The target is glutathionylspermidine amidase/synthetase from Gammaproteobacteria.

Target sequence: MPTARVILFALLASLAGAPLSAEESALPPACRTDCVATFGSVLGRSPAGVEAYSNCSARCVLPRPNRLDGTYTGIQWQCVEYARRWLLARHGVVFGDVDVAADIWTRIDSVQRVADGAEFPLRAFLNGADSAPEVGDLLVYGRDYLRTGHVAIVTRRLADGVEVAEQNYLNQPWPADHARRIELIEHGGRWWLLDPYLIGWKRPELQP

Starting binder sequence: MKKIKISEEDFQKLIRRVVKEVRKYNEEHKLDPEGRKEYKQAMLELMVKMFPLSDEQVEKLRKALEEV

This is the structural model for those sequences.
Amino acid sequence: MPTARVILFALLASLAGAPLSAEESALPPACRTDCVATFGSVLGRSPAGVEAYSNCSARCVLPRPNRLDGTYTGIQWQCVEYARRWLLARHGVVFGDVDVAADIWTRIDSVQRVADGAEFPLRAFLNGADSAPEVGDLLVYGRDYLRTGHVAIVTRRLADGVEVAEQNYLNQPWPADHARRIELIEHGGRWWLLDPYLIGWKRPELQP
Amino acid sequence: MKKIKISEEDFQKLIRRVVKEVRKYNEEHKLDPEGRKEYKQAMLELMVKMFPLSDEQVEKLRKALEEV
Repeated sequence: MPTARVILFALLASLAGAPLSAEESALPPACRTDCVATFGSVLGRSPAGVEAYSNCSARCVLPRPNRLDGTYTGIQWQCVEYARRWLLARHGVVFGDVDVAADIWTRIDSVQRVADGAEFPLRAFLNGADSAPEVGDLLVYGRDYLRTGHVAIVTRRLADGVEVAEQNYLNQPWPADHARRIELIEHGGRWWLLDPYLIGWKRPELQP
Repeated sequence: MKKIKISEEDFQKLIRRVVKEVRKYNEEHKLDPEGRKEYKQAMLELMVKMFPLSDEQVEKLRKALEEV
């Protein structure tokens, strides 16, 4: 009995020695305060197997680059990084740099295949277009959202909705293999996604 | 163009989504009463621009936003 208590006490003392890591305490407040999921923890995995990570909050800006197999994908863990990494992992293509997600709408007209540099159109469809969103489309949101906009990937098309994969919108664990579902309506041969700030969808035309 | 107006069923889906977004934004940004009024007005104007809403639907949306 005394020996067991001494051993337990000594073991607890030796295990209780280390503080939290310096990396956690060095994060800016916006990247470590009131997180539902800590910065960098896995939120979910898309049907194509692309993991989304927590940015803690939409206000977190940590200039930490990410790469997939040597190819730059963006800043951890911004929405633009996820969209670029998803296209890279799923199709071997990337799009060029932007200052904010909304600029994908105005500045990005193509994607480039990493293997050989070939370029493919990134075709734009305004919300309300006569062509419905499809799997692999980028949903691009305007600057009215946080002055930056936002970007998500359509991962499943349903009759009355789409499911999306994204980083830095909710920053919480996904309910399934998608971050959220967005209502889709058809009216007069036109299609709307019922989501505020959405400009439309951009489609990589990777054809044969 | 005001030729295409969404159905009342689809309009109710839009209201629910917009109200959810406004609540999320208010909580995340801890807006005071004046900030909430300004944000709601900006959201109303954005929805009128983005979706084909009748004048009646715009007024219903305005009233729904007043409740948030």

All structures and effects of sequence changes described here are inferred from computation rather than measured.

What happens to binding in the K2E/H29W/L31D variant? It likely goes up, and this becomes the best design so far. In the loop between the binder's helices, H29 only grazes the target's L146 and L31 has no lasting contact. The larger W29 lies against the target's R59, and D31 forms a salt bridge with it. An aromatic ring and a negative charge both suit arginine, which may explain the gain, although no edit is tested alone. Position 2, near the binder's N-terminus, stays out of contact.

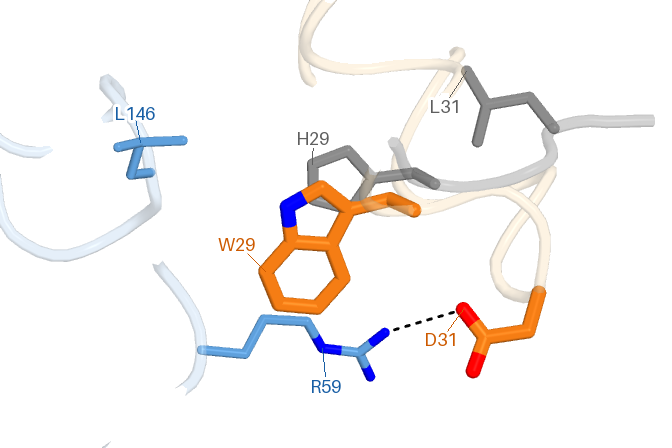
H29W and L31D are shown near the target's R59 and L146, with old side chains in gray, new ones in orange and target residues in blue. Only one of the repeated predictions is pictured each time, with dashes for its possible hydrogen bonds; some don't hold up in repeat predictions, and the text doesn't count them.

What does F51Y do to binding? It is predicted to strengthen it, and the edit is carried forward. F51, in the loop after the binder's second helix, rests on the target's W192, L193 and L194. Tyrosine keeps that packing and adds hydrogen bonds to the target's N127 and the backbone of L193 and D195. The added hydroxyl seems to find polar partners at the edge of a hydrophobic patch.

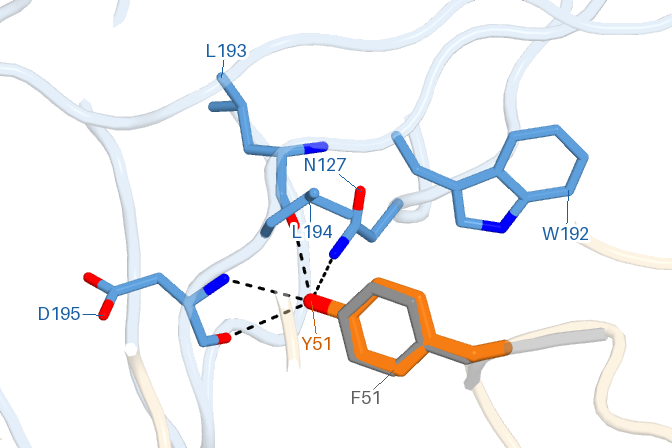
F51Y is shown with the target's N127, W192, L193, L194 and D195.

Which binds more strongly, E28D or the best design so far? Neither; they look equivalent in the prediction, so E28 stays. This residue in the binder's first helix makes a backbone hydrogen bond to the target's R59, and so does aspartate. A backbone contact plausibly cares little about side-chain length.

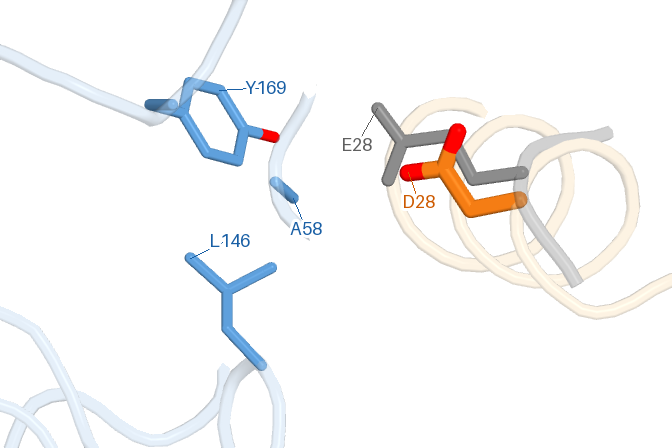
E28D is shown with the target's A58, L146 and Y169.

Suppose E21N/D32T/A42Y were introduced. What would happen to binding? It would probably weaken sharply, so the edits are dropped. Beforehand, E21 in the binder's first helix hydrogen-bonds to the target's Y169 and touches P196, loop residue D32 brushes the target's R147, and A42 in the second helix sits against the target's D144 and Y197. The variant cannot be placed reliably, so its contacts are unknown. Asparagine may be too short, or tyrosine too bulky for alanine's place.

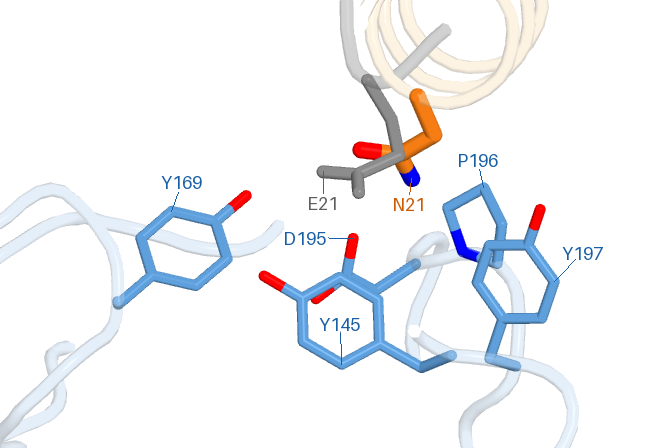
E21N is shown with the target's Y145, Y169, D195, P196 and Y197.

Would I4V/K20H/G35E be preferred for engaging the target? No, the best design so far is expected to bind better. Near the binder's N-terminus, V4 meets the target's H187 as I4 does. H20 in the first helix grazes the target's Y169, where K20 has no regular partner. E35 in the second helix turns glycine's faint contact with the target's R147 into a salt bridge. These contacts do not explain the decline.

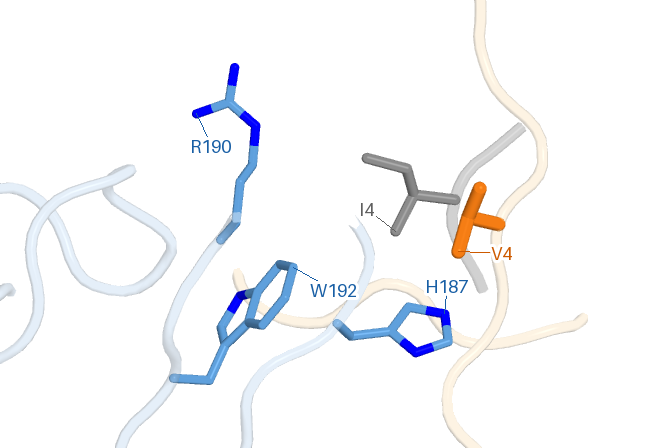
I4V is shown with the target's H187, R190 and W192.

What happens to binding with Y39I alone? It likely goes down, and tyrosine stays. Y39, in the binder's second helix, lies against the target's Y145 and Y197. Isoleucine keeps Y197, including a backbone hydrogen bond, but trades Y145 for D144. The binder's A42 also loses touch with the target's Y197, and M43 loses its backbone hydrogen bond there. A broad ring probably seats this helix against the target's tyrosines better than a short, branched side chain.

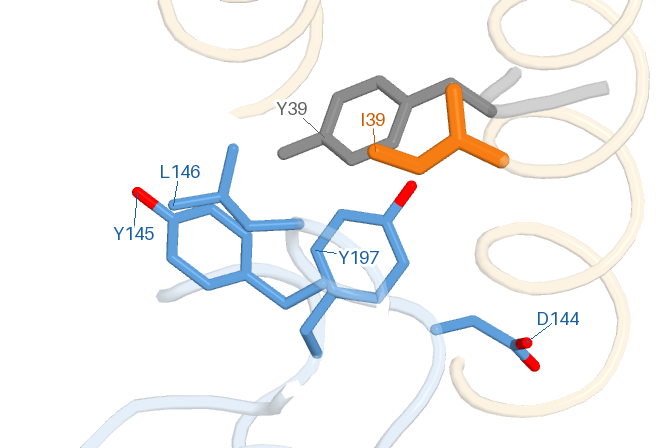
Y39I is shown with the target's D144, Y145, L146 and Y197.

What does K49R do to binding? Nothing notable is predicted, and the edit is not kept. At this position in the binder's second helix, neither lysine nor arginine has a lasting contact with the target, and the charge is unchanged.

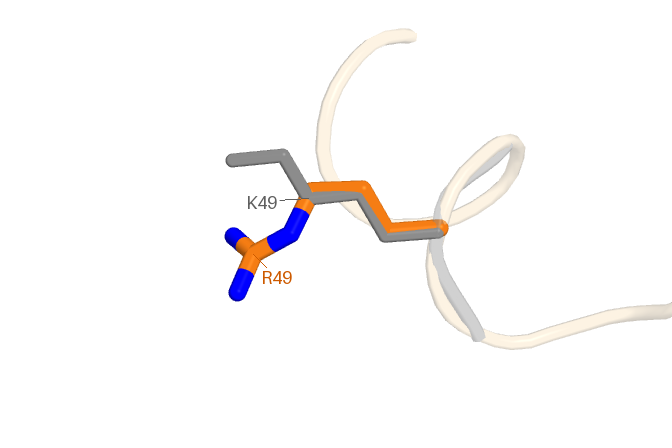
K49R is shown with no target residue near enough to draw.

How does I6L rank against the best design so far? The two are computed to bind about equally, so I6 remains. In the binder's N-terminal stretch, isoleucine rests on the target's I185, whereas leucine only skims it. A snug fit at this spot appears dispensable.

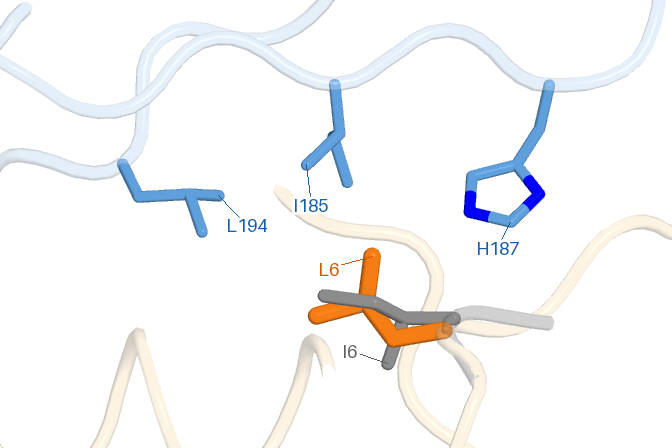
I6L is shown with the target's I185, H187 and L194.

If I4V/G35E/L46A were introduced, what would happen to binding? Probably little change at all, and the edits are set aside. The binder's V4 loses contact with the target's H187, and E35, like glycine, only brushes the target's R147. In the second helix, A46 still touches the target's Y197 as leucine does, so bulk may be unnecessary there. Since I4V and G35E are tolerated here, suspicion for the earlier decline falls on K20H, though L46A could be masking a cost.

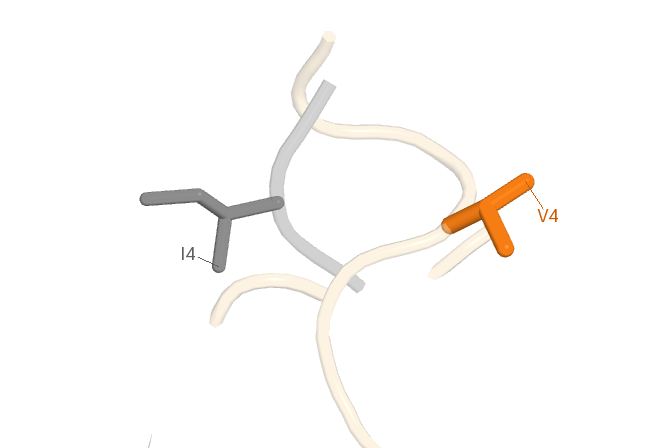
I4V is shown with the old binder laid onto the new pose and no target residue near enough to draw.

Would R17Q be preferred over the best design so far? No; neither is predicted to bind better, and R17 stays. This arginine in the binder's first helix forms a salt bridge with the target's D195 and a hydrogen bond to Y169, but also sits near the positively charged R180. Glutamine gives up both interactions, hydrogen-bonds to D195 instead and keeps the packing on D195 and P196. Relief from repulsion may offset the lost attraction.

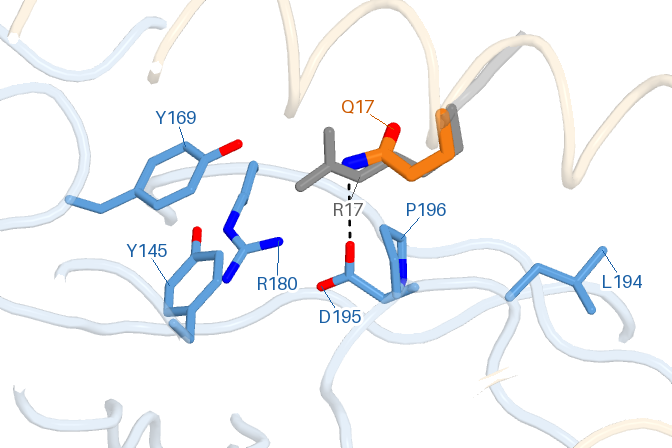
R17Q is shown with the target's Y145, Y169, R180, L194, D195 and P196.

What happens to binding in the Y25D/Y39I/M43A variant? It likely falls steeply, and none of the edits is kept. Y25 in the binder's first helix leans on the target's L146, which aspartate scarcely reaches. In the second helix, I39 loses the target's Y145, A43 loses methionine's contact with P196, and both lose their backbone hydrogen bonds to Y197. The drop exceeds that predicted for Y39I alone, suggesting that the large side chain at 25, 43 or both helps cover these target loops.

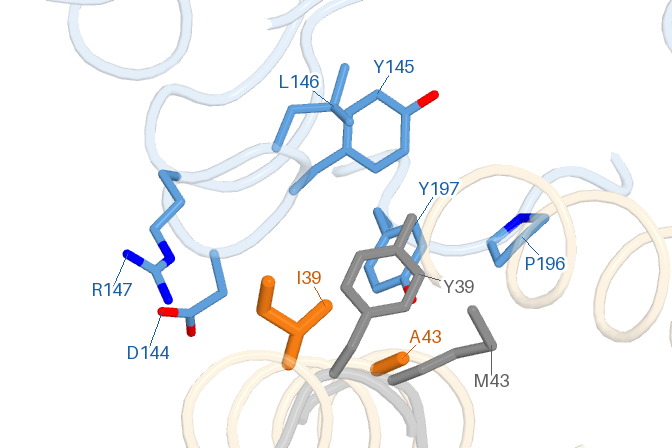
Y39I and M43A are shown with the target's D144, Y145, L146, R147, P196 and Y197.

What does K13V/Y25P/M43I do to binding? It is predicted to weaken it greatly, so this variant is discarded. Before the edits, the binder's K13, in the first helix, touches the target's L194, while Y25 covers the target's L146 and M43 covers P196 and Y197. Afterwards, no dependable binding arrangement emerges. Proline lacks the backbone hydrogen a helix needs, and valine and isoleucine favor helices less than the residues they replace, so the binder's own shape may suffer.

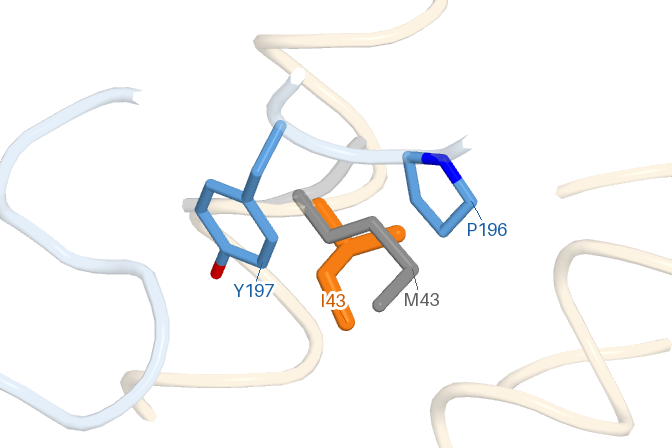
M43I is shown with the target's P196 and Y197, the variant laid onto the earlier design's pose.

Which binds more strongly, Y51W or the best design so far? The best design so far appears stronger in the prediction, and Y51 stays. Tryptophan in this binder loop still lies on the target's W192, L193 and L194, but loses the hydrogen bonds to N127 and the backbone of L193 and D195. The binder's neighboring M50 also loses its backbone hydrogen bond to the target's W192. Extra ring surface apparently cannot replace a well-placed hydroxyl.

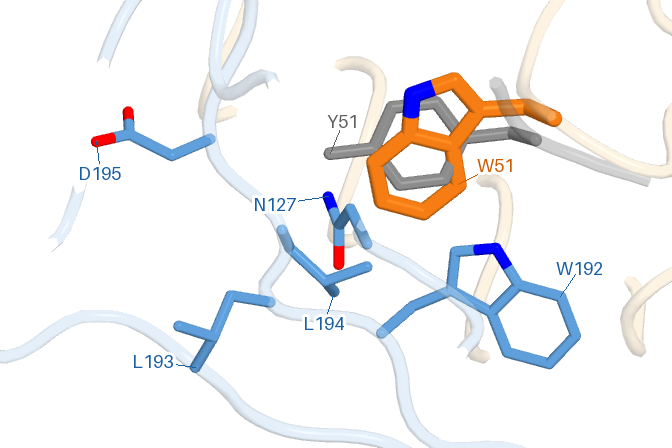
Y51W is shown with the target's N127, W192, L193, L194 and D195.

Suppose I4R/K24E/Y51H were introduced. How would binding respond? It would probably weaken a great deal, and the edits are left behind. The binder's R4 still meets the target's H187. K24, in the first helix, rests on the target's Y169 and L170 and hydrogen-bonds to the Y169 backbone, whereas glutamate keeps only L170. H51 retains the target's L194 and the backbone bond to L193, but loses tyrosine's other contacts. Reversing the charge at 24 and shrinking the ring at 51 could each contribute.

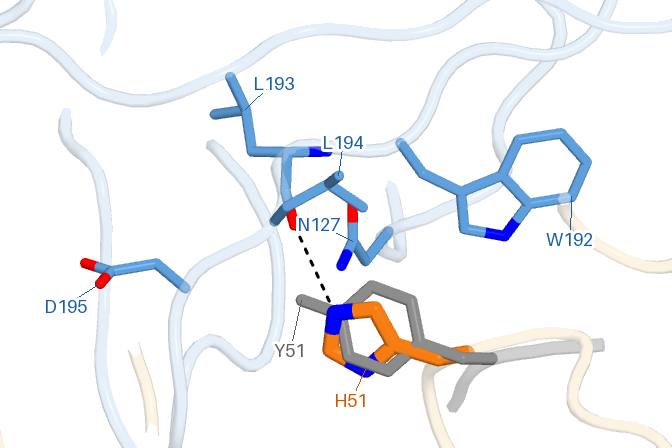
Y51H is shown with the target's N127, W192, L193, L194 and D195.

Would L14H/E28Q/M43F be preferred for engaging the target? No, the best design so far is expected to bind far better and is retained. The binder settles into a different position. In its first helix, residue 14 moves from the target's L194 to I185, and residue 28 exchanges its backbone bond to the target's R59 for contact with L170. In the second helix, F43 touches the target's L194 and P196 but leaves Y197. A polar histidine or rigid phenylalanine may fit poorly where leucine and methionine sit, but the edits cannot be separated.

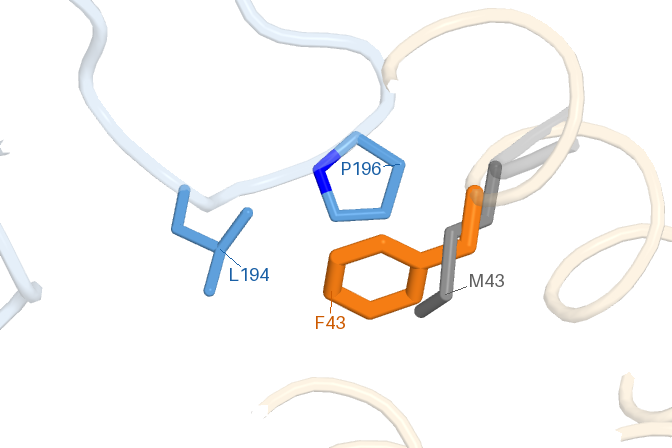
M43F is shown with the target's L194 and P196, the old binder laid onto the new pose.

What happens to binding with D10K? It likely drops sharply, so aspartate stays. D10, early in the binder's first helix, touches the target's I185. Lysine keeps that contact, reaches the target's L194 and forms a salt bridge with E183, but also approaches the positively charged R181. Meanwhile, the binder's K13 loses its packing on the target's L194, and R17 its packing on D195. Repulsion and these shifts may outweigh the new salt bridge.

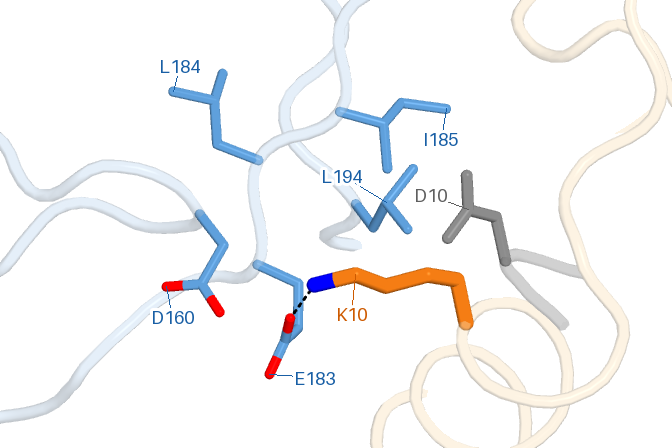
D10K is shown with the target's D160, E183, L184, I185 and L194.

What does K24F/W29Q/M43L do to binding? It is predicted to weaken it, and the edits are not adopted. The binder's F24 keeps the target's L170 but loses Y169. Q29 hardly reaches the target's R59, where tryptophan covers both R59 and L146, and the binder's D31 loses its salt bridge to R59. L43 stays on the target's Y197 but gives up P196 and the backbone hydrogen bond. Any of these losses could account for the decline.

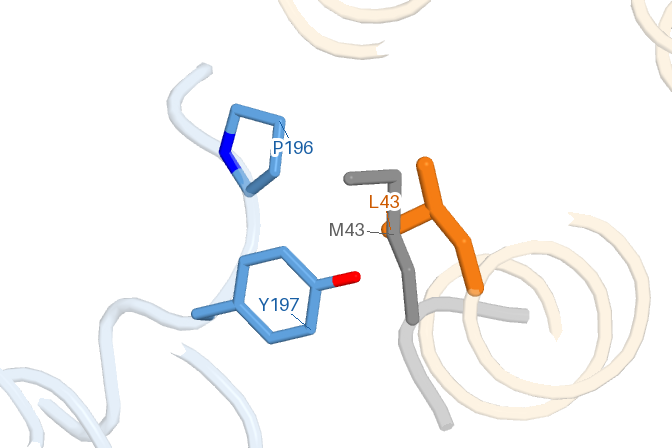
M43L is shown with the target's P196 and Y197.

How does I6V/Y51M/P52L rank against the best design so far? It is predicted to bind much more weakly and is not kept. The binder shifts position, and none of the three edited loop residues holds a lasting contact. Residue 6 leaves the target's I185, residue 52 leaves W192, and the packing and hydrogen bonds of the binder's Y51 vanish. Losing tyrosine is a plausible cause given the other edits at 51, though losing proline may also loosen the loop.

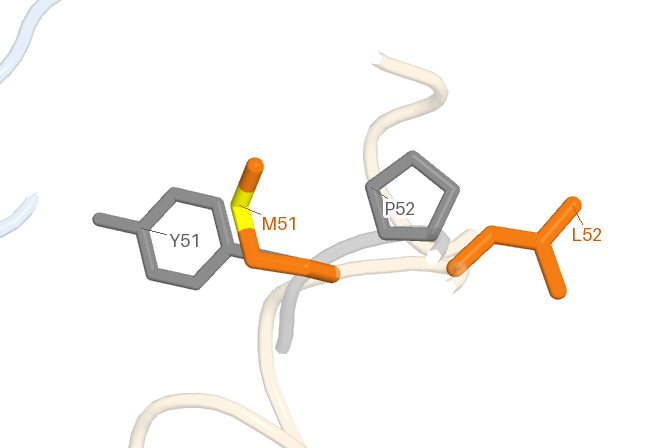
Y51M and P52L are shown with the old binder laid onto the new pose and no target residue near enough to draw.

The best design overall carries K2E/H29W/L31D/F51Y. It has a confidently modelled interface and is predicted to bind better than the starting design.

Final binder sequence: MEKIKISEEDFQKLIRRVVKEVRKYNEEWKDDPEGRKEYKQAMLELMVKMYPLSDEQVEKLRKALEEV

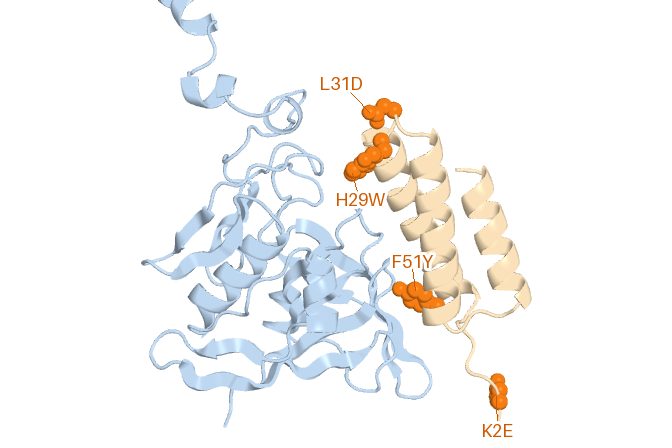
The final complex is shown with the target in pale blue, the binder in pale orange and side chains that differ from the start as orange spheres.

The predictions favor a binder that covers the target's surface from W192 to Y197 and reaches across to R59. The clearest preferences come from single edits. Binder position 51 does best with tyrosine, which combines hydrophobic packing with hydrogen bonds to the target's N127 and nearby backbone. Position 39 favors tyrosine over isoleucine against the target's Y145 and Y197, and position 10 strongly favors aspartate over lysine.

Grouped edits give more tentative support to the binder's W29 and D31 as aromatic and acidic partners for the target's R59. The same holds for the binder's flexible, hydrophobic M43 over the target's P196 and Y197, for L14 and Y25 against the target's L194 and L146, and for the long, polar E21 and K24 beside the target's Y169. Binder positions 6, 17, 28 and 49 tolerate the modest changes tried.

The predictions argue against removing the hydroxyl at binder position 51, placing lysine at 10 near the target's R181, or shrinking several packing side chains at once, and proline within the first helix looks risky. A new salt bridge alone is no assurance of better predicted binding.